Design review of a nanobody against Coxiella burnetii Mip

The target was the FKBP-type domain of the peptidyl-prolyl cis-trans isomerase Mip: NDEVTVNYEGRLINGTVFDSSYKRGQPATFPLKSVIKGWQEALTRMKPGAIWEIYVPPQLAYGEQGAPGVIGPNEALIFKVNLISVKKK

The starting binder was a 116-residue nanobody: QLQLVESGGGLVQAGGSMRLSCAASGSLLNTILGWHRQAPGKQRELVAAIAGDITNYDDSVKGRFTISRDNTKNTVYLQMNSLKVEDTAVYYCARYRLPFDEGAYWGQGTQVTVSS

Here is the predicted structure of the unmutated complex.
């Protein structure tokens, strides 16, 4: 399975930023199959170098469970995703 | 394999202070950390969360509690000041890795009892 290296910022619909690789000062690398479905759908369509703003409905994110402490139930999320590279595995 | 171990709980008088620690067995980089609490007969509820420089607090603890992290020790803290009897609960440390499609990792909890 492929790994992707990205810079990203995630925010709630109300604008609250809940996660950012930029604030950590370095890109993040993820196994593509390990991320939420909305990311999997977007990243398979992106080419390296692309910067997309994606709106992820709760069904393709964290659903009714949310991510307690950060993302409430049934929250749609907005991500700005810069795909830096893809490493085939 | 990841383990989260809370410590620092105990008995404290109302108006007092206490600091909880949550030590992780591995790196907490790129993670979201939180403290939750559960009083007897109540649902587990958010107390505080930290992601990078962003912090979020339940309204009932704003101004009294502060969440922080020490990445060199893989530890997250909850400083609790001006404690009230209603703060009595088991406090749990939690870790999320967004944007992963997985649930939280939870610690075993530490009891905080505030006496009047």
């Amino acid at each position: 399975n492929d790994e992707v290296t990205v810079n990203y910022e995630g925010r709630l619909i109300n604008g609250t930023v809940f996660d950012s690789s930029y604030k950590r000062g370095q890109p993040a690398t993820f196994p593509l199959k390990s991320v939420i479905k909305g990311w999997q759908e977007a990243l398979t369509r992106m080419k390296p170098g692309a910067i997309w703003e994606i709106y992820v409905p709760p069904q393709l994110a964290y659903g009714e469970q949310g991510a307690p402490g950060v993302i409430g139930p049934n929250e749609a999320l907005i991500f700005k995703v810069n795909l830096i590279s893809v490493k085939k595995k | 394999q990841l383990q989260l171990v809370e410590s620092g709980g105990g008995l404290v008088q109302a108006g007092g202070s206490m600091r909880l620690s949550c030590a992780a067995s591995g790196s907490l980089l790129n993670t979201i950390l939180g403290w939750h609490r559960q009083a007897p007969g109540k649902q587990r509820e958010l107390v505080a969360a930290i992601a990078g420089d962003i912090t979020n607090y339940d309204d009932s603890v704003k101004g009294r509690f502060t969440i922080s992290r020490d990445n060199t020790k893989n530890t997250v803290y909850l400083q609790m000041n001006s404690l009230k009897v209603e703060d009595t609960a088991v406090y749990y440390c939690a870790r999320y890795r967004l944007p992963f499609d997985e649930g939280a990792y939870w610690g075993q909890g530490t009891q905080v009892t505030v006496s009047s």

At the site, binder CDR3 lay against a hydrophobic patch of target Phe18, Phe30, Val35, Ile36, Trp39 and Tyr62. All three CDRs and the framework met the target loop from Ala67 to Val70, while CDR1 and CDR2 also reached target Arg24 and Lys23. Numbering is sequential along each chain, with no antibody scheme. All structures and outcomes were computed, and none was measured in a laboratory.

Step 1. Ala104→Ile, in CDR3, scored above the starting design and became the incumbent. Alanine had made no lasting contact, whereas isoleucine reached target Pro68, a nonpolar ring that probably suited the larger side chain. Binder Tyr96 also gained a hydrogen bond to that proline's backbone, while binder Leu46 left target Gly69.

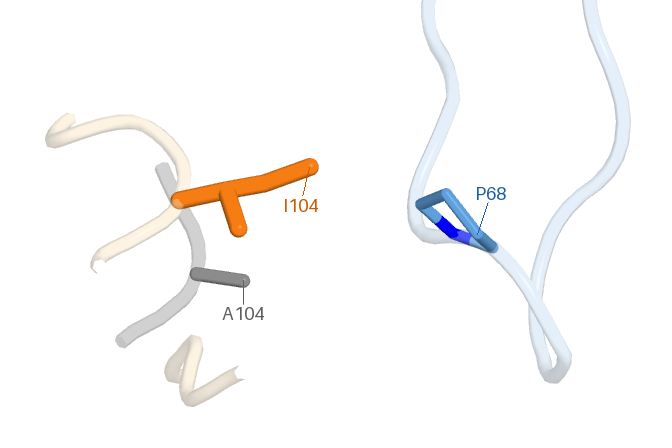
Ala104→Ile beside target Pro68, with the old side chain gray, the new one orange and the target's residues blue. The close-ups each come from a single predicted structure, whose polar contacts are dashed; the description keeps to bonds found in a majority of the models.

Step 2. Ala51→Phe in CDR2 with Arg97→Tyr in CDR3 ranked far lower than the incumbent. The original residues had only grazed target Val70 and Tyr62, respectively. The variant could not be placed reliably, so contacts did not explain the loss, though either ring may have lacked room.

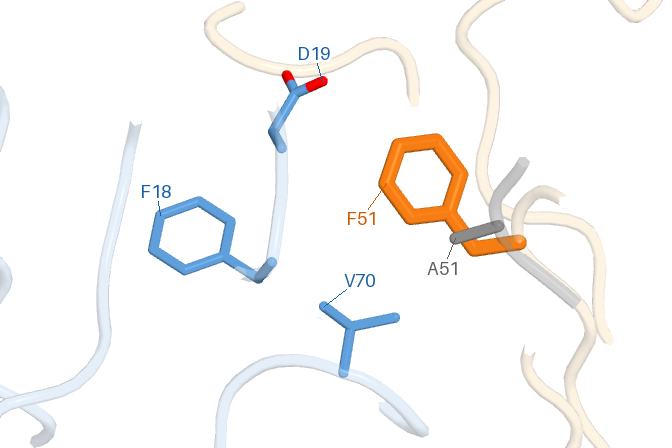
Ala51→Phe near target Phe18, Asp19 and Val70.

Step 3. Phe100→Gly with Asp101→Ser, both in CDR3, sent computed binding sharply down and left the pose uncertain. The phenylalanine had rested against target Phe30 and Ser34, and the aspartate had touched target Ile36 and paired with Lys37. Lost packing and a more flexible loop were plausible causes.

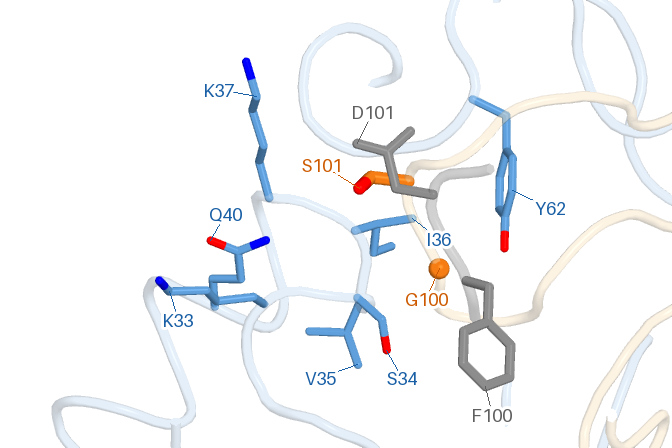
Phe100→Gly and Asp101→Ser with target Ser34, Ile36, Lys37 and Tyr62.

Step 4. Pro99→Thr, in CDR3, was computed to be strongly unfavorable. Proline had sat against target Phe30 and Trp39, its backbone hydrogen-bonded to target Ile36 and Tyr62. No dependable pose emerged, but a polar, beta-branched residue may have suited this aromatic pocket poorly.

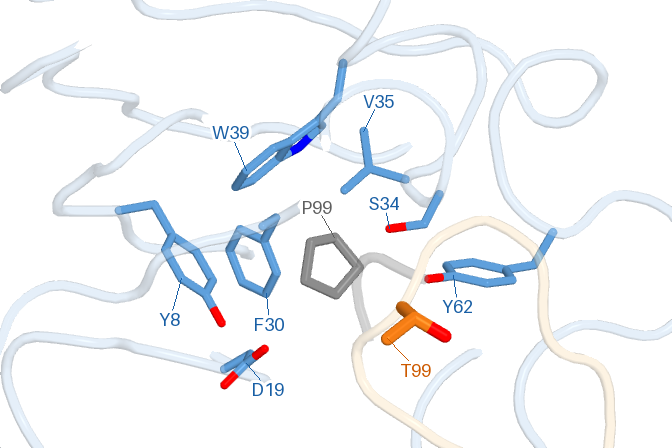
Pro99→Thr laid onto the earlier design's pose, among target Phe30, Trp39 and Tyr62.

Step 5. For Asn30→Asp in CDR1 with Ile104→Gln, the predicted effect was large and negative. The asparagine had hydrogen-bonded to target Arg24, and the isoleucine had covered target Pro68. Glutamine may have been a poorer partner for proline, but with two mutations and an unresolved pose, neither could be blamed alone.

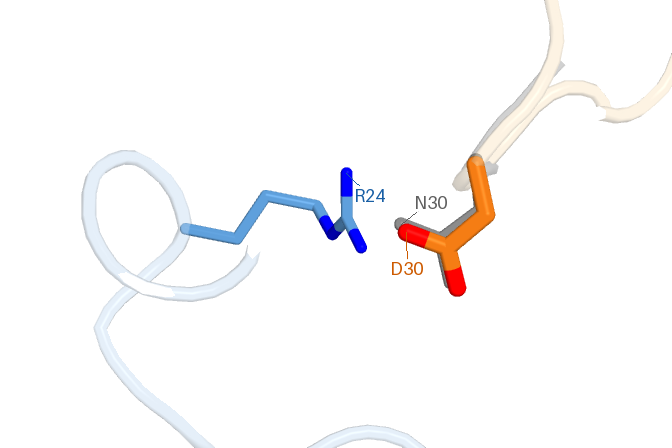
Asn30→Asp beside target Arg24.

Step 6. Asn56→Phe in CDR2 with Phe100→Arg scored far below the incumbent and gave no trustworthy pose. The first removed an amide that had bonded to the backbone of target Gly69, and the second put a charge where a ring had met target Phe30. Either could have caused the drop.

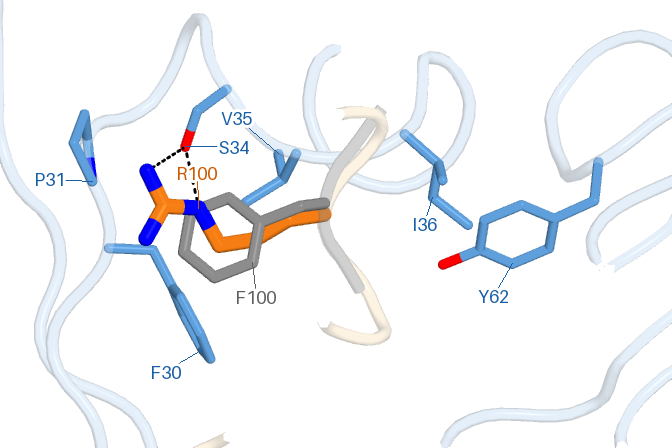
Phe100→Arg near target Phe30, Pro31 and Ser34.

Step 7. Asp101→Tyr ranked much lower. Tyrosine kept the backbone hydrogen bond to target Ser34 and the contact with Ile36, and now leaned on Ser34 too, but the salt bridge to target Lys37 disappeared. The lost charge need not have been the cause, since the bulky ring may itself have fitted badly.

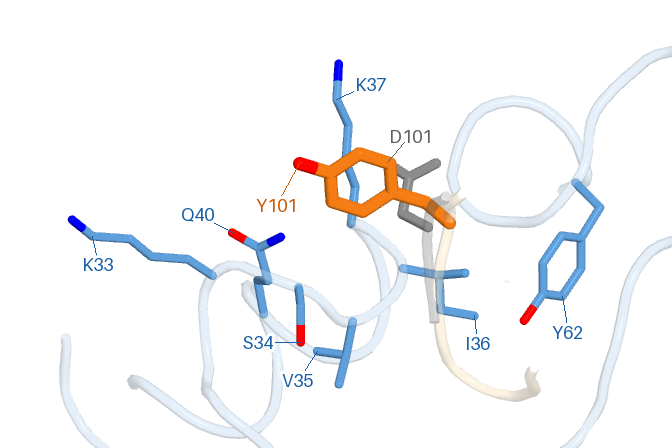
Asp101→Tyr with target Ser34, Ile36 and Lys37.

Step 8. With Phe100→Gln, computed binding went down. Glutamine still touched target Phe30 and Ser34 and added a hydrogen bond to the serine, while binder Asp101 lost its salt bridge. Despite some new packing elsewhere, an amide apparently could not replace an aromatic face against target Phe30.

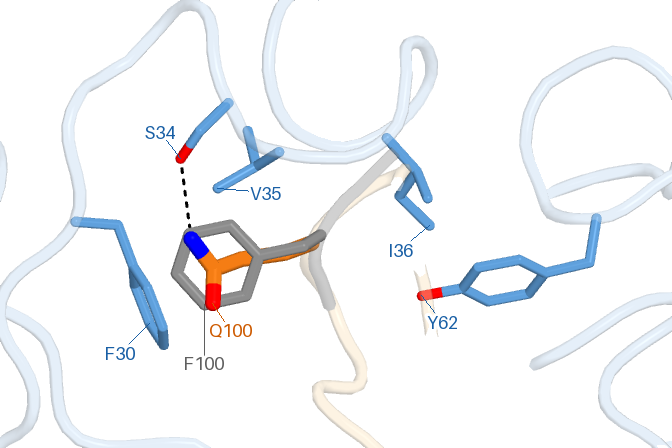
Phe100→Gln beside target Phe30, Ser34 and Tyr62.

Step 9. Phe100→Asn had a strongly negative predicted effect. The shorter amide retained its contact with target Ser34 and its backbone bond to Tyr62 but no longer reached target Phe30. Its larger penalty compared with glutamine suggested that covering that ring mattered, and contacts gained elsewhere did not compensate.

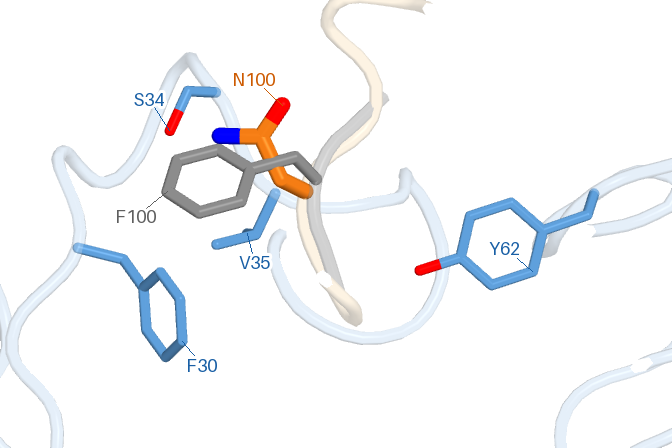
Phe100→Asn beside target Phe30, Ser34 and Tyr62.

Step 10. The CDR3 pair Leu98→Val and Asp101→Asn was computed to be unfavorable. Valine stayed against target Phe18 and Tyr62 but exchanged target Ile71 for Phe79. Asparagine preserved the aspartate's contacts except for the salt bridge. Altered hydrophobic packing may have been responsible, although this step alone could not separate the mutations.

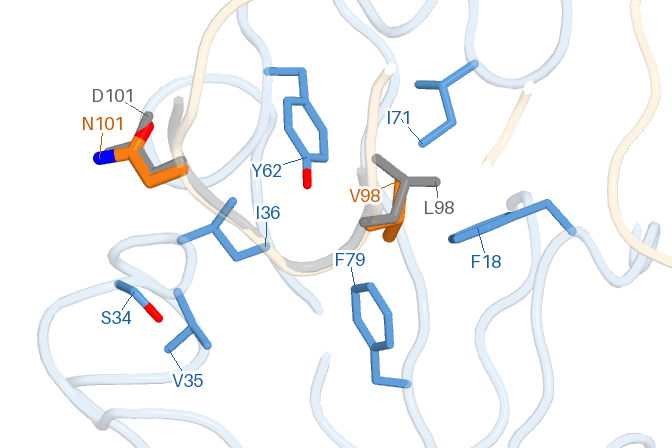
Leu98→Val and Asp101→Asn with target Phe18, Ile36, Tyr62, Ile71 and Phe79.

Step 11. Pro99→Leu with Asp101→Trp scored far below the incumbent. Both added bulk, one at the pocket lined by target Phe30 and Trp39, the other beside target Ile36 and Lys37. The complex could not be modelled with confidence. Tryptophan may have repeated the difficulty seen with tyrosine, leaving leucine's role open.

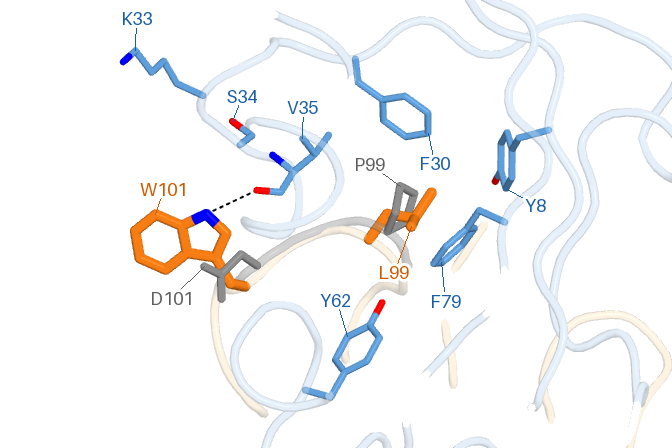
Pro99→Leu and Asp101→Trp with target Tyr8, Phe30, Ser34 and Tyr62.

Step 12. Tyr96→Leu with Arg97→Tyr, both in CDR3, ranked far lower and had no reliable placement. Binder Tyr96 had lain on target Ala67 and Pro68 and supplied a hydrogen bond that a leucine side chain cannot make. Arg97→Tyr had now appeared in two unfavorable pairs, but never alone.

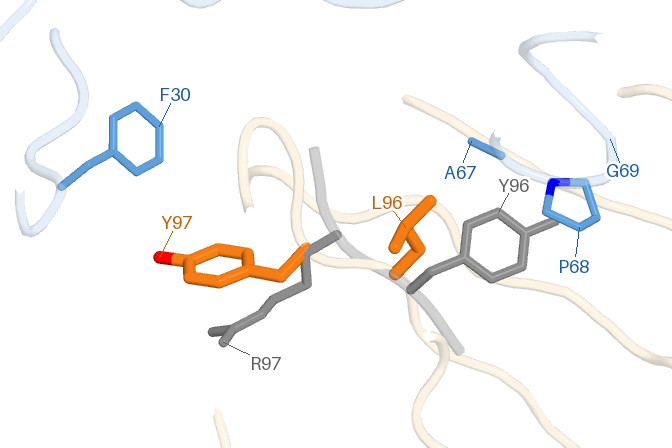
Tyr96→Leu and Arg97→Tyr with target Phe30, Ala67 and Pro68.

Step 13. Ile32→Val in CDR1 with Tyr96→Arg ranked far higher, and both were carried forward. Arginine gave up target Pro68, kept Ala67, lay against Tyr62 and hydrogen-bonded to the backbones of target Tyr62 and Gly66. Its long, donor-rich side chain plausibly suited those carbonyls. Valine touched target Ala67 as well as Val70. Binder Leu29, Ala51 and Ile54 gained packing, while binder Pro99 and Phe100 lost their backbone bonds to target Tyr62. The credit belonged to the pair.

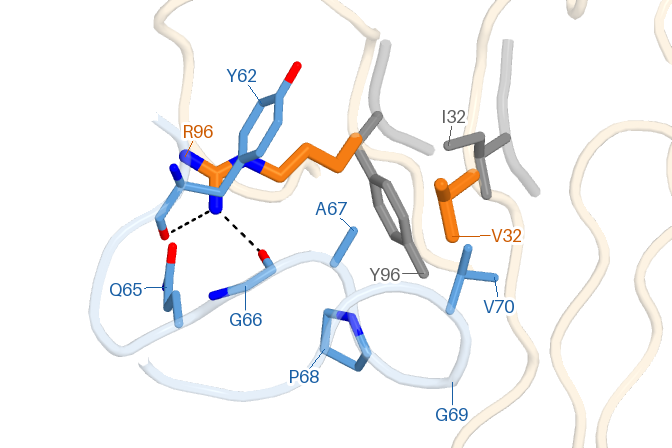
Tyr96→Arg and Ile32→Val with target Tyr62, Gly66, Ala67 and Val70.

Step 14. Pro99→Arg was computed to be highly unfavorable against the new incumbent. Arginine kept proline's contacts and added others, including a hydrogen bond to target Tyr8 and a salt bridge to Asp19. Burying a charge among aromatic rings may have cost more than these returned. Losses elsewhere included the salt bridge between binder Asp53 and target Lys23.

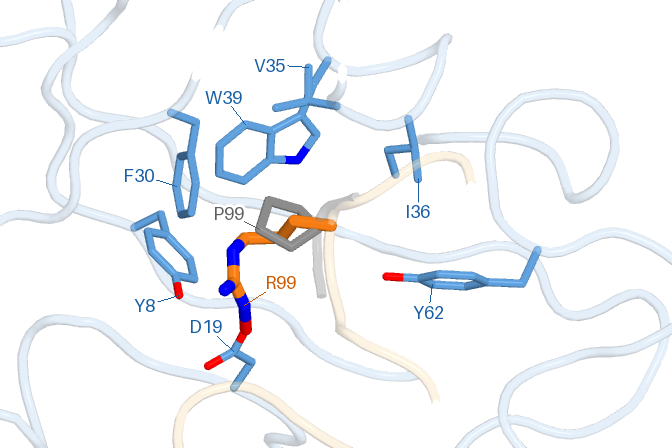
Pro99→Arg among target Tyr8, Asp19, Phe30 and Trp39.

Step 15. Ile54→Val in CDR2 with Pro99→Leu scored about level with the incumbent, which was retained. Leucine kept proline's contacts and also reached target Tyr8 and Phe79, so the pocket seemed able to accept a larger nonpolar residue. Valine lost isoleucine's hold on target Thr16, Phe18 and Val70. A gain and a loss may have cancelled.

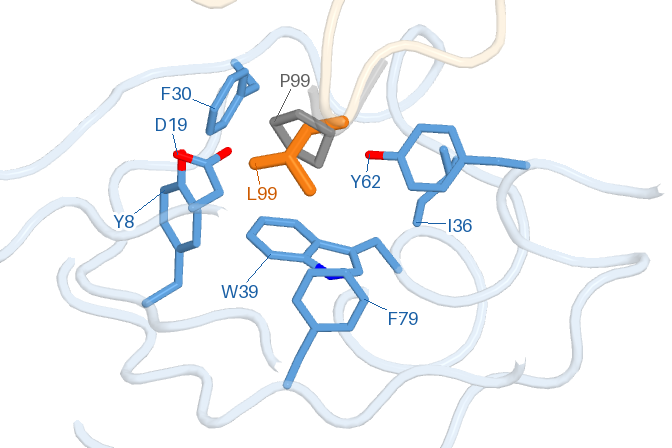
Pro99→Leu among target Tyr8, Phe30, Trp39 and Phe79.

Step 16. Computed binding went steeply down with Asn56→Met and Arg96→Asn. Methionine touched target Gly69 without the former hydrogen bond. Asparagine at binder position 96 kept only target Ala67, losing the bonds to the Tyr62 and Gly66 backbones. Both mutations thus removed polar anchors on the same target loop, a likely reason for the fall.

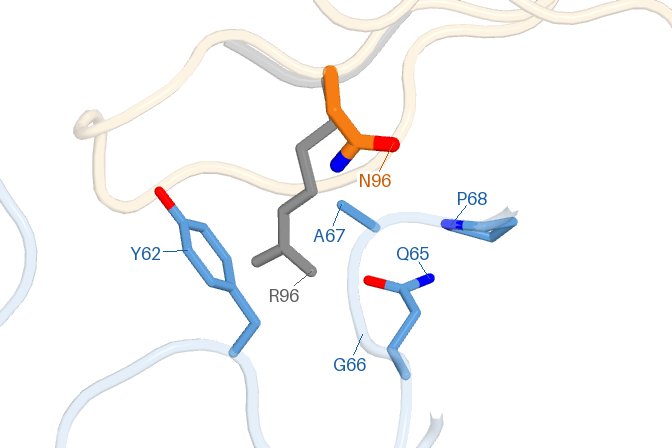
Arg96→Asn with target Tyr62, Gly66 and Ala67.

Step 17. Asp101→Asn alone left computed binding essentially unchanged and was not adopted. The backbone bond to target Ser34 and the contact with Ile36 survived, while the salt bridge to target Lys37 did not. The charge therefore looked dispensable, pointing toward bulk in step 7 and Leu98→Val in step 10, although those used an earlier incumbent.

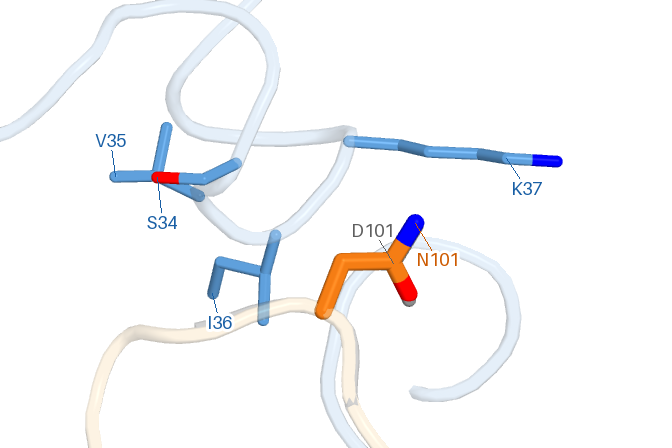
Asp101→Asn with target Ser34, Ile36 and Lys37.

Step 18. The predicted effect of Gly52→Leu with Ile54→Val, both in CDR2, was positive, and the pair was kept. Where glycine had made no stable contact, leucine lay against target Val17, Phe18, Asp19 and Lys23. Valine retained only target Thr16, and binder Leu98 lost target Ile71. The newly covered surface probably drove the gain, but leucine was not tested alone.

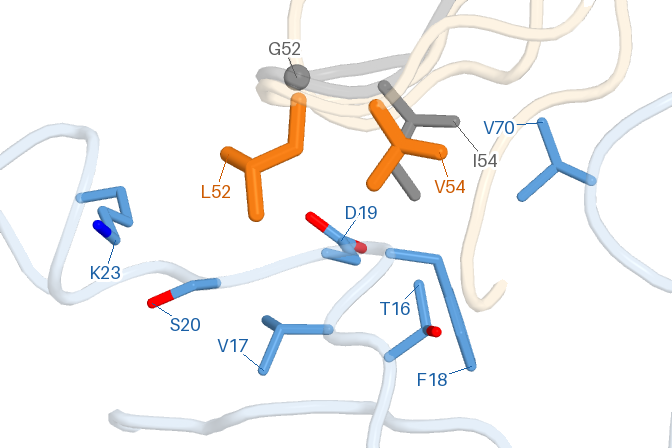
Gly52→Leu and Ile54→Val with target Thr16, Val17, Phe18, Asp19 and Lys23.

The best design came from step 18 and ranked far higher than the start, with a confidently predicted interface. It carried Ile32→Val, Gly52→Leu, Ile54→Val, Tyr96→Arg and Ala104→Ile: QLQLVESGGGLVQAGGSMRLSCAASGSLLNTVLGWHRQAPGKQRELVAAIALDVTNYDDSVKGRFTISRDNTKNTVYLQMNSLKVEDTAVYYCARRRLPFDEGIYWGQGTQVTVSS

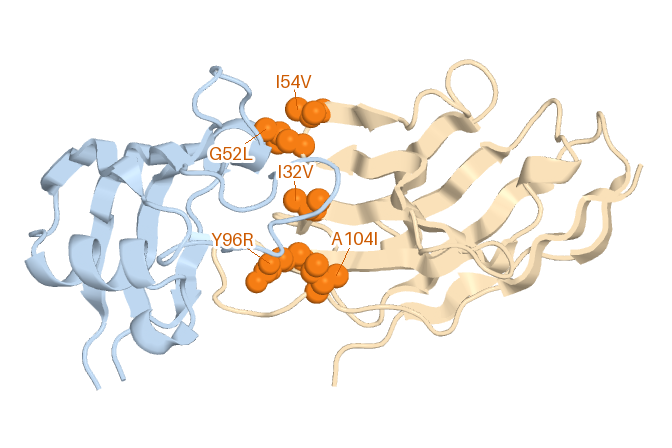
The final complex, with the target pale blue, the binder pale orange and side chains that differ from the start as orange spheres.

The predictions favored a hydrophobic CDR3 core, with binder Leu98 against target Phe18 and Tyr62, binder Pro99 against target Phe30 and Trp39, and binder Phe100 covering target Phe30. Leucine at binder position 99 was tolerated in one pairing, and position 101 accepted aspartate or asparagine with its backbone bonded to target Ser34.

Around that core, they favored binder Arg96, introduced with Val32, and Asn56 as hydrogen-bond donors to the backbone of target Gly66 and Gly69. Nonpolar side chains appeared to help on unused surface, with binder Ile104 over target Pro68 and binder Leu52, introduced with Val54, beside target Phe18. They argued against threonine or arginine at binder position 99, amides at 100, large aromatics at 101, and pairs that removed the donors at 56 and 96 or put tyrosine at 97.